# Shaping a minibinder for a bacterial DUF1697 protein

The target is a DUF1697 domain-containing protein from bacteria.

Target sequence: MTRYAALLRGIAPMNPNMTNDKLRGVFTGLGFEAVASVVSSGNIVFRTAETDPAELEDRIQQGLNQELGIPGGTILRDYDELRALLDSDPFEGLTHGRGTYLTATFLKSTSTEPIELPENPDPLTRVVGYDPAARVFLFVVDNSTPRTPDFMAWLERTYGKDITTRTWLTVQRVVKKMEAIG

Starting binder: GEEEFIKELKSYNSSEVLKFAKKLLEELQDSSDPTDDQVKKLLAFLDYVSKKYLKDEKLKKKVVKLKKKIKKANIDHNIFKMKKYMKKVIKLLQ

Nothing here has been assayed: the structures and all effects on binding are a model's predictions.

## The binder's loops and neighboring helices

With I75F and N78E, how does the candidate compare with the starting design? Predicted binding is far worse. The binder's Ile75, in helix 4, originally rests against target Gly10 and Ala12, while its loop residue Asn78 meets target Met152. The candidate cannot be placed reliably. A rigid ring or a new charge could be at fault, and the starting binder remains the working design.

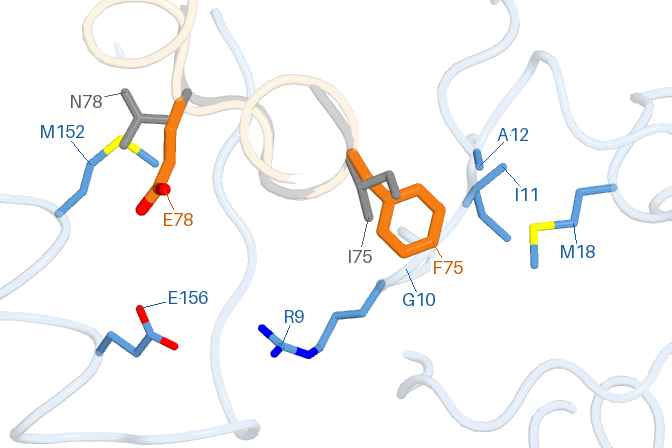
I75F and N78E overlaid on the earlier pose near target Gly10, Ala12 and Met152, with old side chains gray, new ones orange and target residues blue. Only one of the repeated predictions is pictured each time, with dashes for its possible hydrogen bonds; the discussion ignores those that don't recur across predictions.

Is the candidate with Q29E and D33E predicted to be the better binder? Yes, and it becomes the working design. In the binder's helix 2, Gln29 lay against target Arg98; Glu29 hydrogen-bonds to it through the backbone. In the following loop, Glu33 keeps Asp33's hydrogen bonds to target Thr167 and Thr170 and adds one to Thr167's backbone. Longer reach and extra negative charge near arginine may both help, although binder Glu26 loses its salt bridge to Arg98.

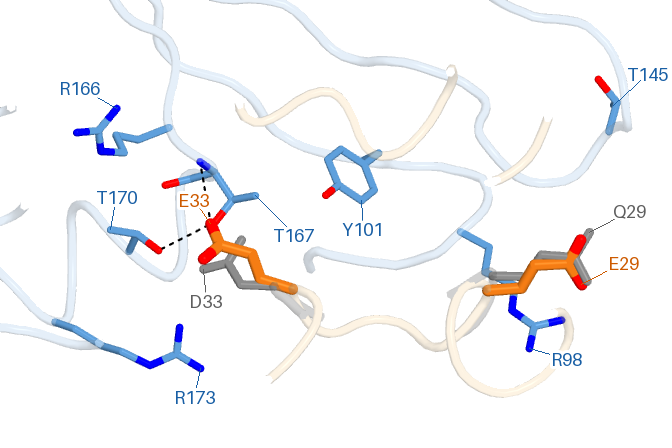
Q29E and D33E with target Arg98, Thr167 and Thr170.

Does combining E33D with I75K hurt binding? Yes, severely, the model predicts, and no dependable pose emerges. Aspartate at binder position 33 already worked in the starting design, so suspicion falls more on Lys75. It puts a charge where isoleucine covered the target's Gly10, Ile11 and Ala12.

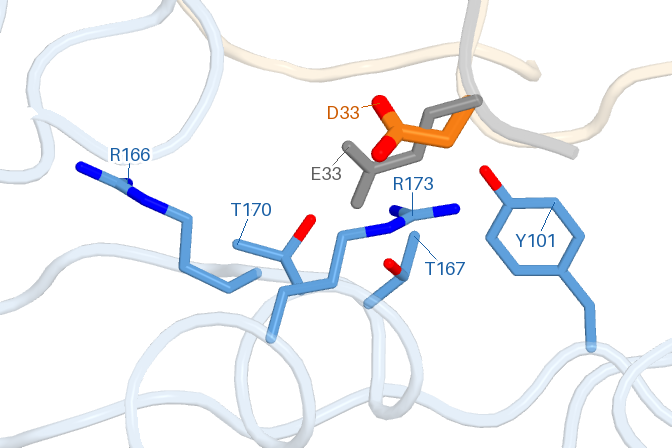
E33D overlaid on the earlier pose beside target Arg166, Thr167 and Thr170.

In which direction do S32A and K83N push binding? Sharply downward in the prediction, leaving the complex uncertain. The binder's loop residue Ser32 only grazes target Leu169, whereas Lys83, in helix 5, hydrogen-bonds to both the side chain and backbone of target Asn143. Asparagine may be too short to do the same, though this pair cannot establish that.

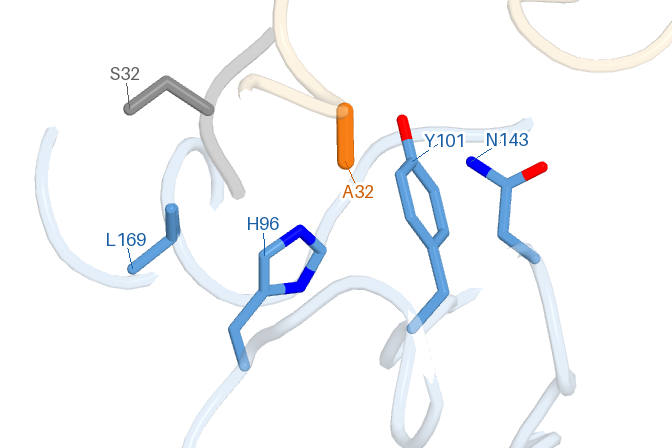
S32A overlaid on the earlier pose, with target His96, Tyr101 and Leu169.

Does binding get worse or better with E33L and F80E? Much worse, the model suggests, and it finds no convincing placement. Leucine's side chain cannot make binder Glu33's hydrogen bonds to the target threonines. In helix 5, binder Phe80 sits among target Tyr101, Val141, Pro149, Phe151 and Met152, a largely oily pocket where a carboxylate should be costly. Either replacement could be enough.

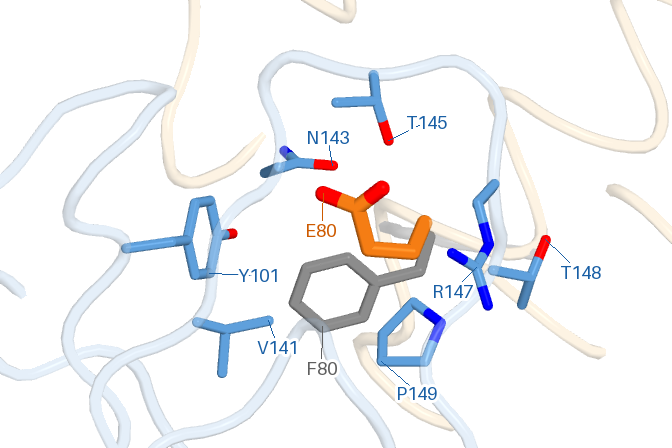
F80E overlaid on the earlier pose among target Tyr101, Val141 and Pro149.

After E33H and I79F, how does the candidate compare with the working design? It is predicted to bind far worse, with no trustworthy pose. Histidine lacks the charge and flexible reach that binder Glu33 brings to target Thr167 and Thr170. Phenylalanine may also crowd target Tyr101, which Ile79 touches from the binder's helix 5.

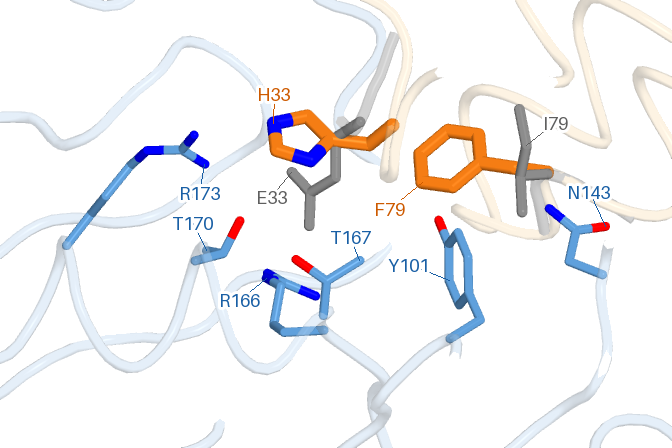
E33H and I79F overlaid on the earlier pose near target Tyr101, Thr167 and Thr170.

## Helix 4 and the target's Gly10 loop

Do I75Y and N78W make a better binder? No, a worse one is predicted, and the pose shifts. Binder Tyr75 forms a backbone hydrogen bond with target Ile11 but leans on Ser41 and Arg166 instead of Gly10 and Ala12. Binder Trp78 meets target Met14 rather than Met152, and binder His77 loses its hold on Arg166. The large rings seem to fit only by displacing the binder.

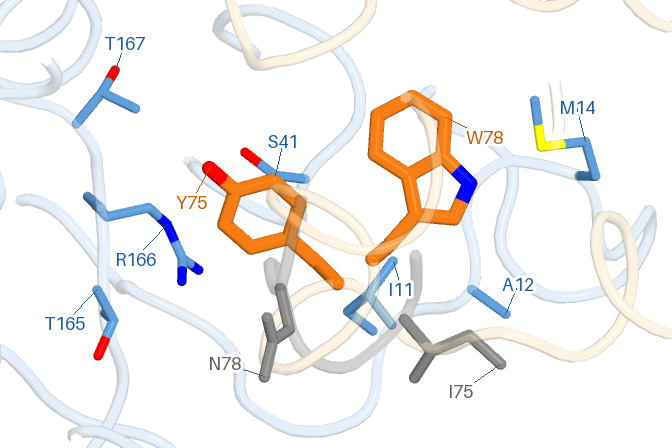
I75Y and N78W with target Ile11, Met14, Ser41 and Arg166.

Would K71M with I75M harm binding? No, the pair is predicted to help, and both replacements join the working design. Both lie in the binder's helix 4, where position 71 has no lasting target contact before or after. Met75 keeps isoleucine's contacts with target Gly10 and Ala12 and adds a backbone hydrogen bond to Gly10. A flexible, unbranched chain may let the backbones approach, though its share of the gain is not isolated. Binder Glu26 also regains its salt bridge to target Arg98.

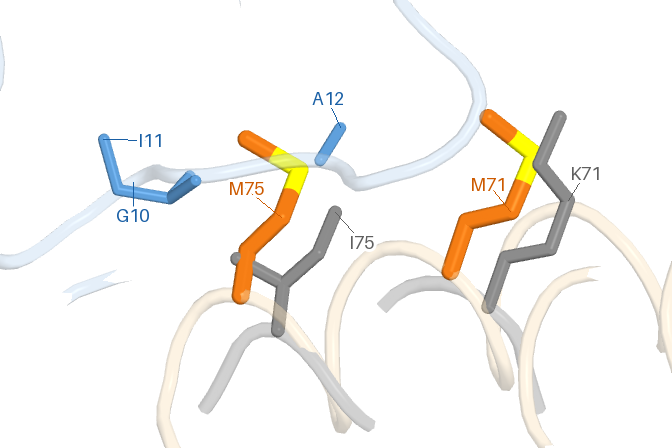
I75M and K71M with target Gly10, Ile11 and Ala12.

## Contacts from helices 2, 3 and 5

Which way do D36T and L43Y move binding? Downward, by prediction. In the binder's helix 3, Asp36 nestles against target Pro13, Ser40 and Ser41, hydrogen-bonding to Ser41's side chain and backbone. Thr36 makes do with a hydrogen bond to Ser40. Further along the helix, Tyr43 touches target Met14 as leucine did, so the lost carboxylate looks the likelier cause.

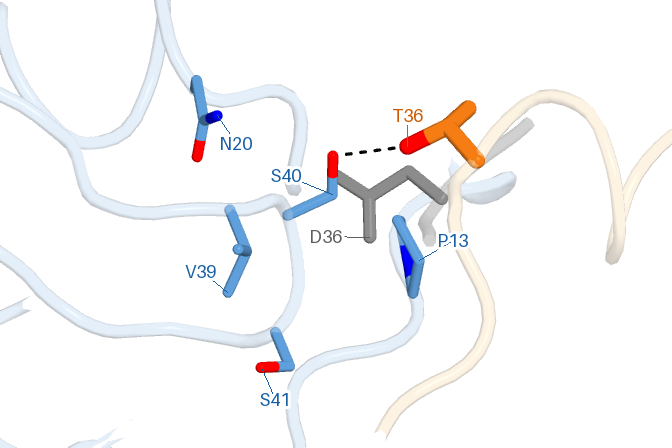
D36T beside target Pro13, Ser40 and Ser41.

Is binding better or worse with D30E and K84P? Most likely neither: the prediction is about level, and the working design stays. In the binder's helix 2, Glu30 only brushes target Arg98, where Asp30 formed a salt bridge. In helix 5, Pro84 touches target Thr148 as lysine did. That salt bridge appears dispensable, perhaps because it lies exposed to water.

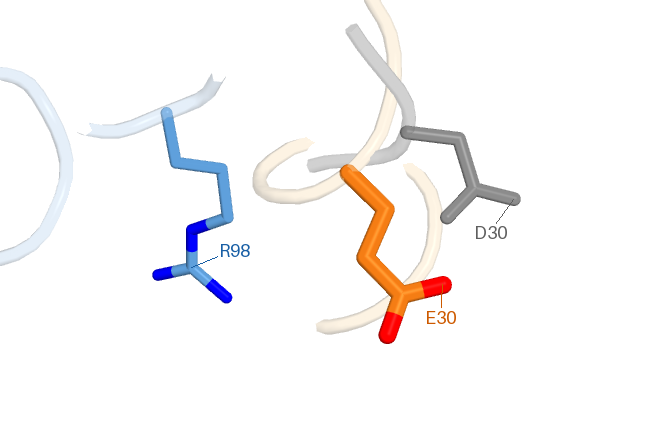
D30E beside target Arg98.

How does a candidate carrying E29Q and T35F measure up to the working design? Its predicted binding is weaker. Binder Glu29 now forms a salt bridge with target Arg98, which glutamine reduces to a neutral hydrogen bond and surface contact. In the binder's loop, Thr35 skims target Val39, while Phe35 finds no regular partner. Neighboring Asp36 also loses its bonds to target Ser41, so the cost may extend beyond the missing charge.

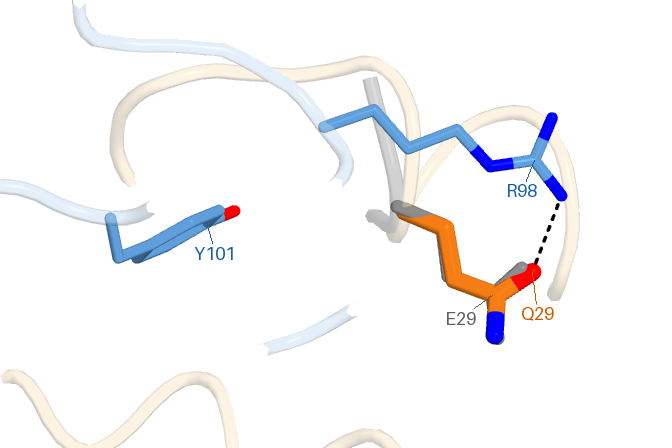
E29Q with target Arg98 and Tyr101.

Are K40H and F80M predicted to improve the binder? No, they make it far worse in the model, and its position becomes unreliable. In helix 3, binder Lys40 lies along target Pro13 and Met14, which the shorter histidine may not manage. Met80 remains hydrophobic but lacks Phe80's flat ring, hinting that the pocket by target Tyr101 and Phe151 needs shape as well as oiliness.

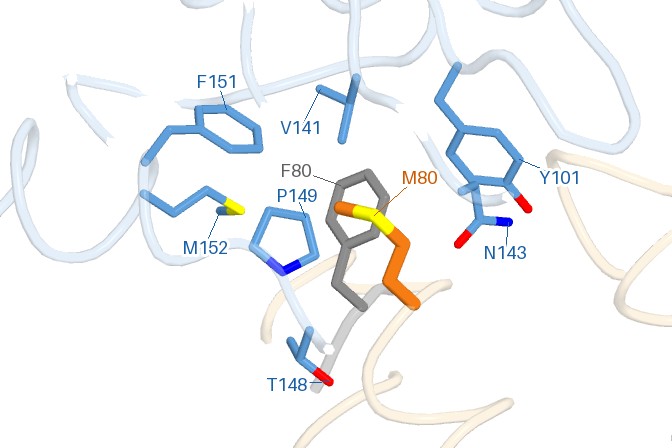
F80M among target Tyr101, Val141, Pro149 and Phe151.

## The binder's loop and helix 4 along the target's loops

Do E33T and N74I cost any binding? Yes, it is predicted to suffer. Binder Thr33 keeps a hydrogen bond to target Thr170 and touches Val39, but loses glutamate's bond to the Thr167 backbone. In helix 4, Ile74 settles against target Pro13, which asparagine hardly reached. Binder Asp36 again lets go of target Ser41, and the new hydrophobic contacts apparently do not compensate.

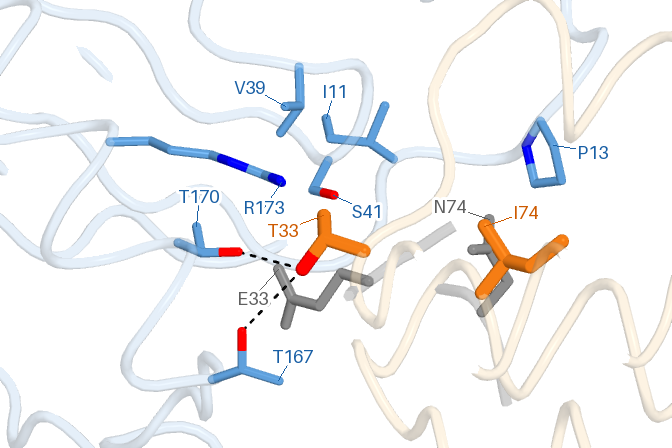
E33T and N74I with target Pro13, Val39, Thr167 and Thr170.

Where do M75S and D76H send binding? Down, the model predicts. Binder Ser75 retains the backbone hydrogen bond to target Gly10 but no longer covers Ala12. Next door in helix 4, His76 gives up Asp76's salt bridge to target Arg9 and only skirts that residue, Met152 and Glu156. Lost hydrophobic cover and lost charge pairing are both plausible causes.

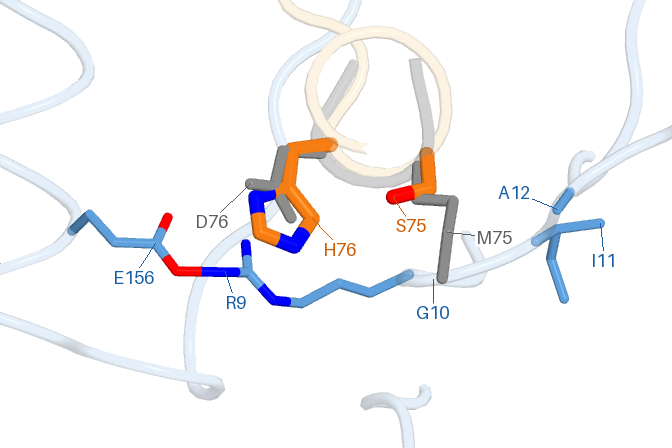
M75S and D76H with target Arg9, Gly10, Ala12 and Glu156.

## Around the target's Met14, Arg98 and Pro146

Does binding weaken or strengthen with L43F and K87R? It strengthens in the prediction, and this candidate becomes the working design. Binder Phe43 takes over leucine's contact with target Met14, and aromatic rings often pair well with methionine. In helix 5, Arg87 keeps lysine's hydrogen bond to the backbone of target Pro146 and also lies against that residue. Either broader side chain may supply the gain, despite binder Asp36 losing some contact with target Ser40 and Ser41.

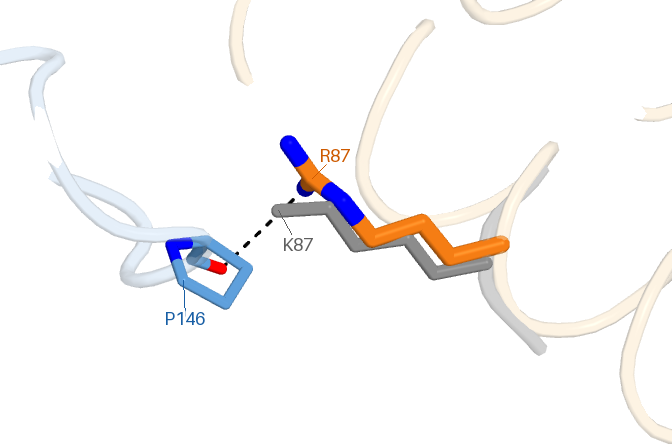
K87R beside target Pro146.

With E29R and F80L, how does the candidate compare with the working design? Predicted binding is far poorer. Binder Glu29 rested against target Arg98, while the like-charged Arg29 scarcely meets it. Binder Leu80 still reaches target Tyr101 and Pro149 and picks up Asn143, but loses Val141, Phe151 and Met152. Repulsion and an underfilled pocket probably both contribute.

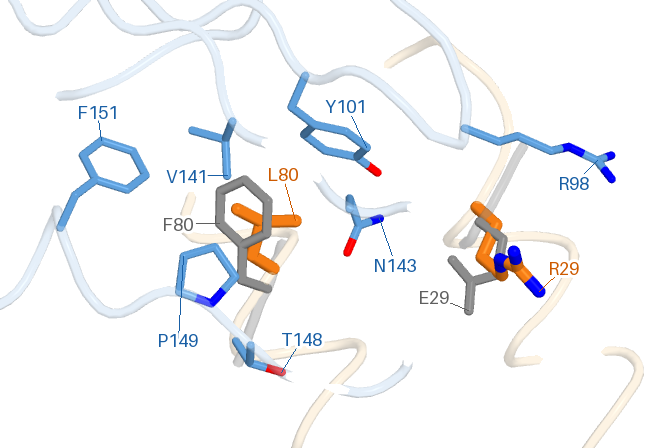
F80L and E29R with target Arg98, Tyr101, Val141, Pro149 and Phe151.

Is the candidate with E26K and S32A expected to bind better? No, about equally, so the working design stands. In helix 2, binder Lys26 abandons glutamate's salt bridge to target Arg98. Ala32 trades serine's contact with target His96 for backbone hydrogen bonds to His96 and Tyr101 and a contact with Gly97. These effects may cancel. Tolerance of S32A here also points to K83N in the earlier collapse, although the surrounding sequence differs.

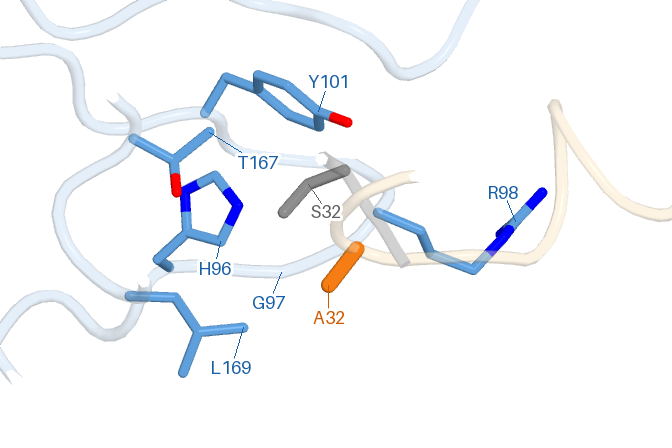
S32A with target His96, Gly97 and Tyr101.

Does pairing V39W with K40V damage binding? Yes, according to the model, and the pair is not kept. In the binder's helix 3, Trp39 touches target Pro13 just as valine did, gaining no new partner for its bulk. Val40 loses lysine's contacts with target Pro13 and Met14, suggesting that the length of lysine's hydrocarbon stem matters.

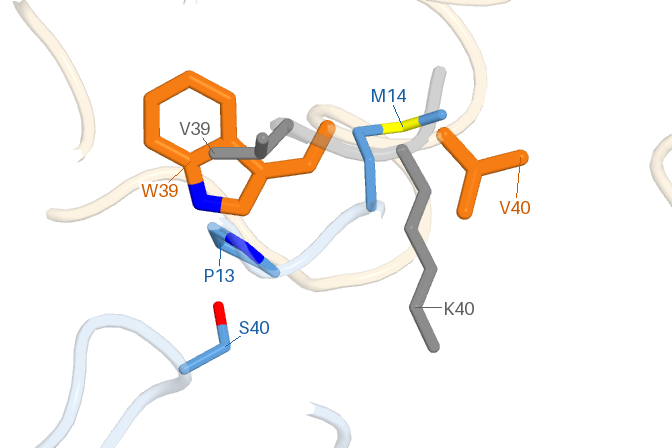
V39W and K40V with target Pro13, Met14 and Ser40.

## What this target wants

The best design carries Q29E, D33E, L43F, K71M, I75M and K87R. It has a confidently modelled interface and is predicted to bind far better than the starting design.

Final binder: GEEEFIKELKSYNSSEVLKFAKKLLEELEDSSEPTDDQVKKLFAFLDYVSKKYLKDEKLKKKVVKLKKKIMKANMDHNIFKMKKYMRKVIKLLQ

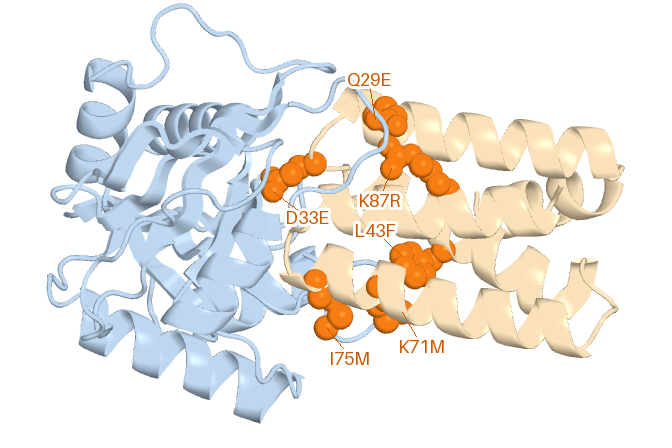
The final complex, with the target pale blue, the binder pale orange and side chains that differ from the start as orange spheres.

Because replacements come in pairs, individual preferences remain inferences. The predictions favor Phe80 in the pocket formed by target Tyr101, Val141, Pro149, Phe151 and Met152, flanked by binder Ile79 and by Lys83 reaching target Asn143. They favor a flexible hydrophobic residue, Met75, over target Gly10 and Ala12. Binder Lys40 and Phe43 cover the target's Pro13 and Met14 patch, and Arg87 meets target Pro146.

Among polar contacts, the predictions favor acidic binder residues: Glu33 by target Thr167 and Thr170, Asp36 by Ser41, Asp76 by Arg9, and Glu29 by Arg98. Binder His77 holds target Arg166, though it is never varied. Positions 26, 30, 32 and 84 look more forgiving.

The predictions argue against giving up the ring at binder position 80, shortening 40 or 83, removing the acid at 29, 33, 36 or 76, and putting an aromatic, charged or very small side chain at 75.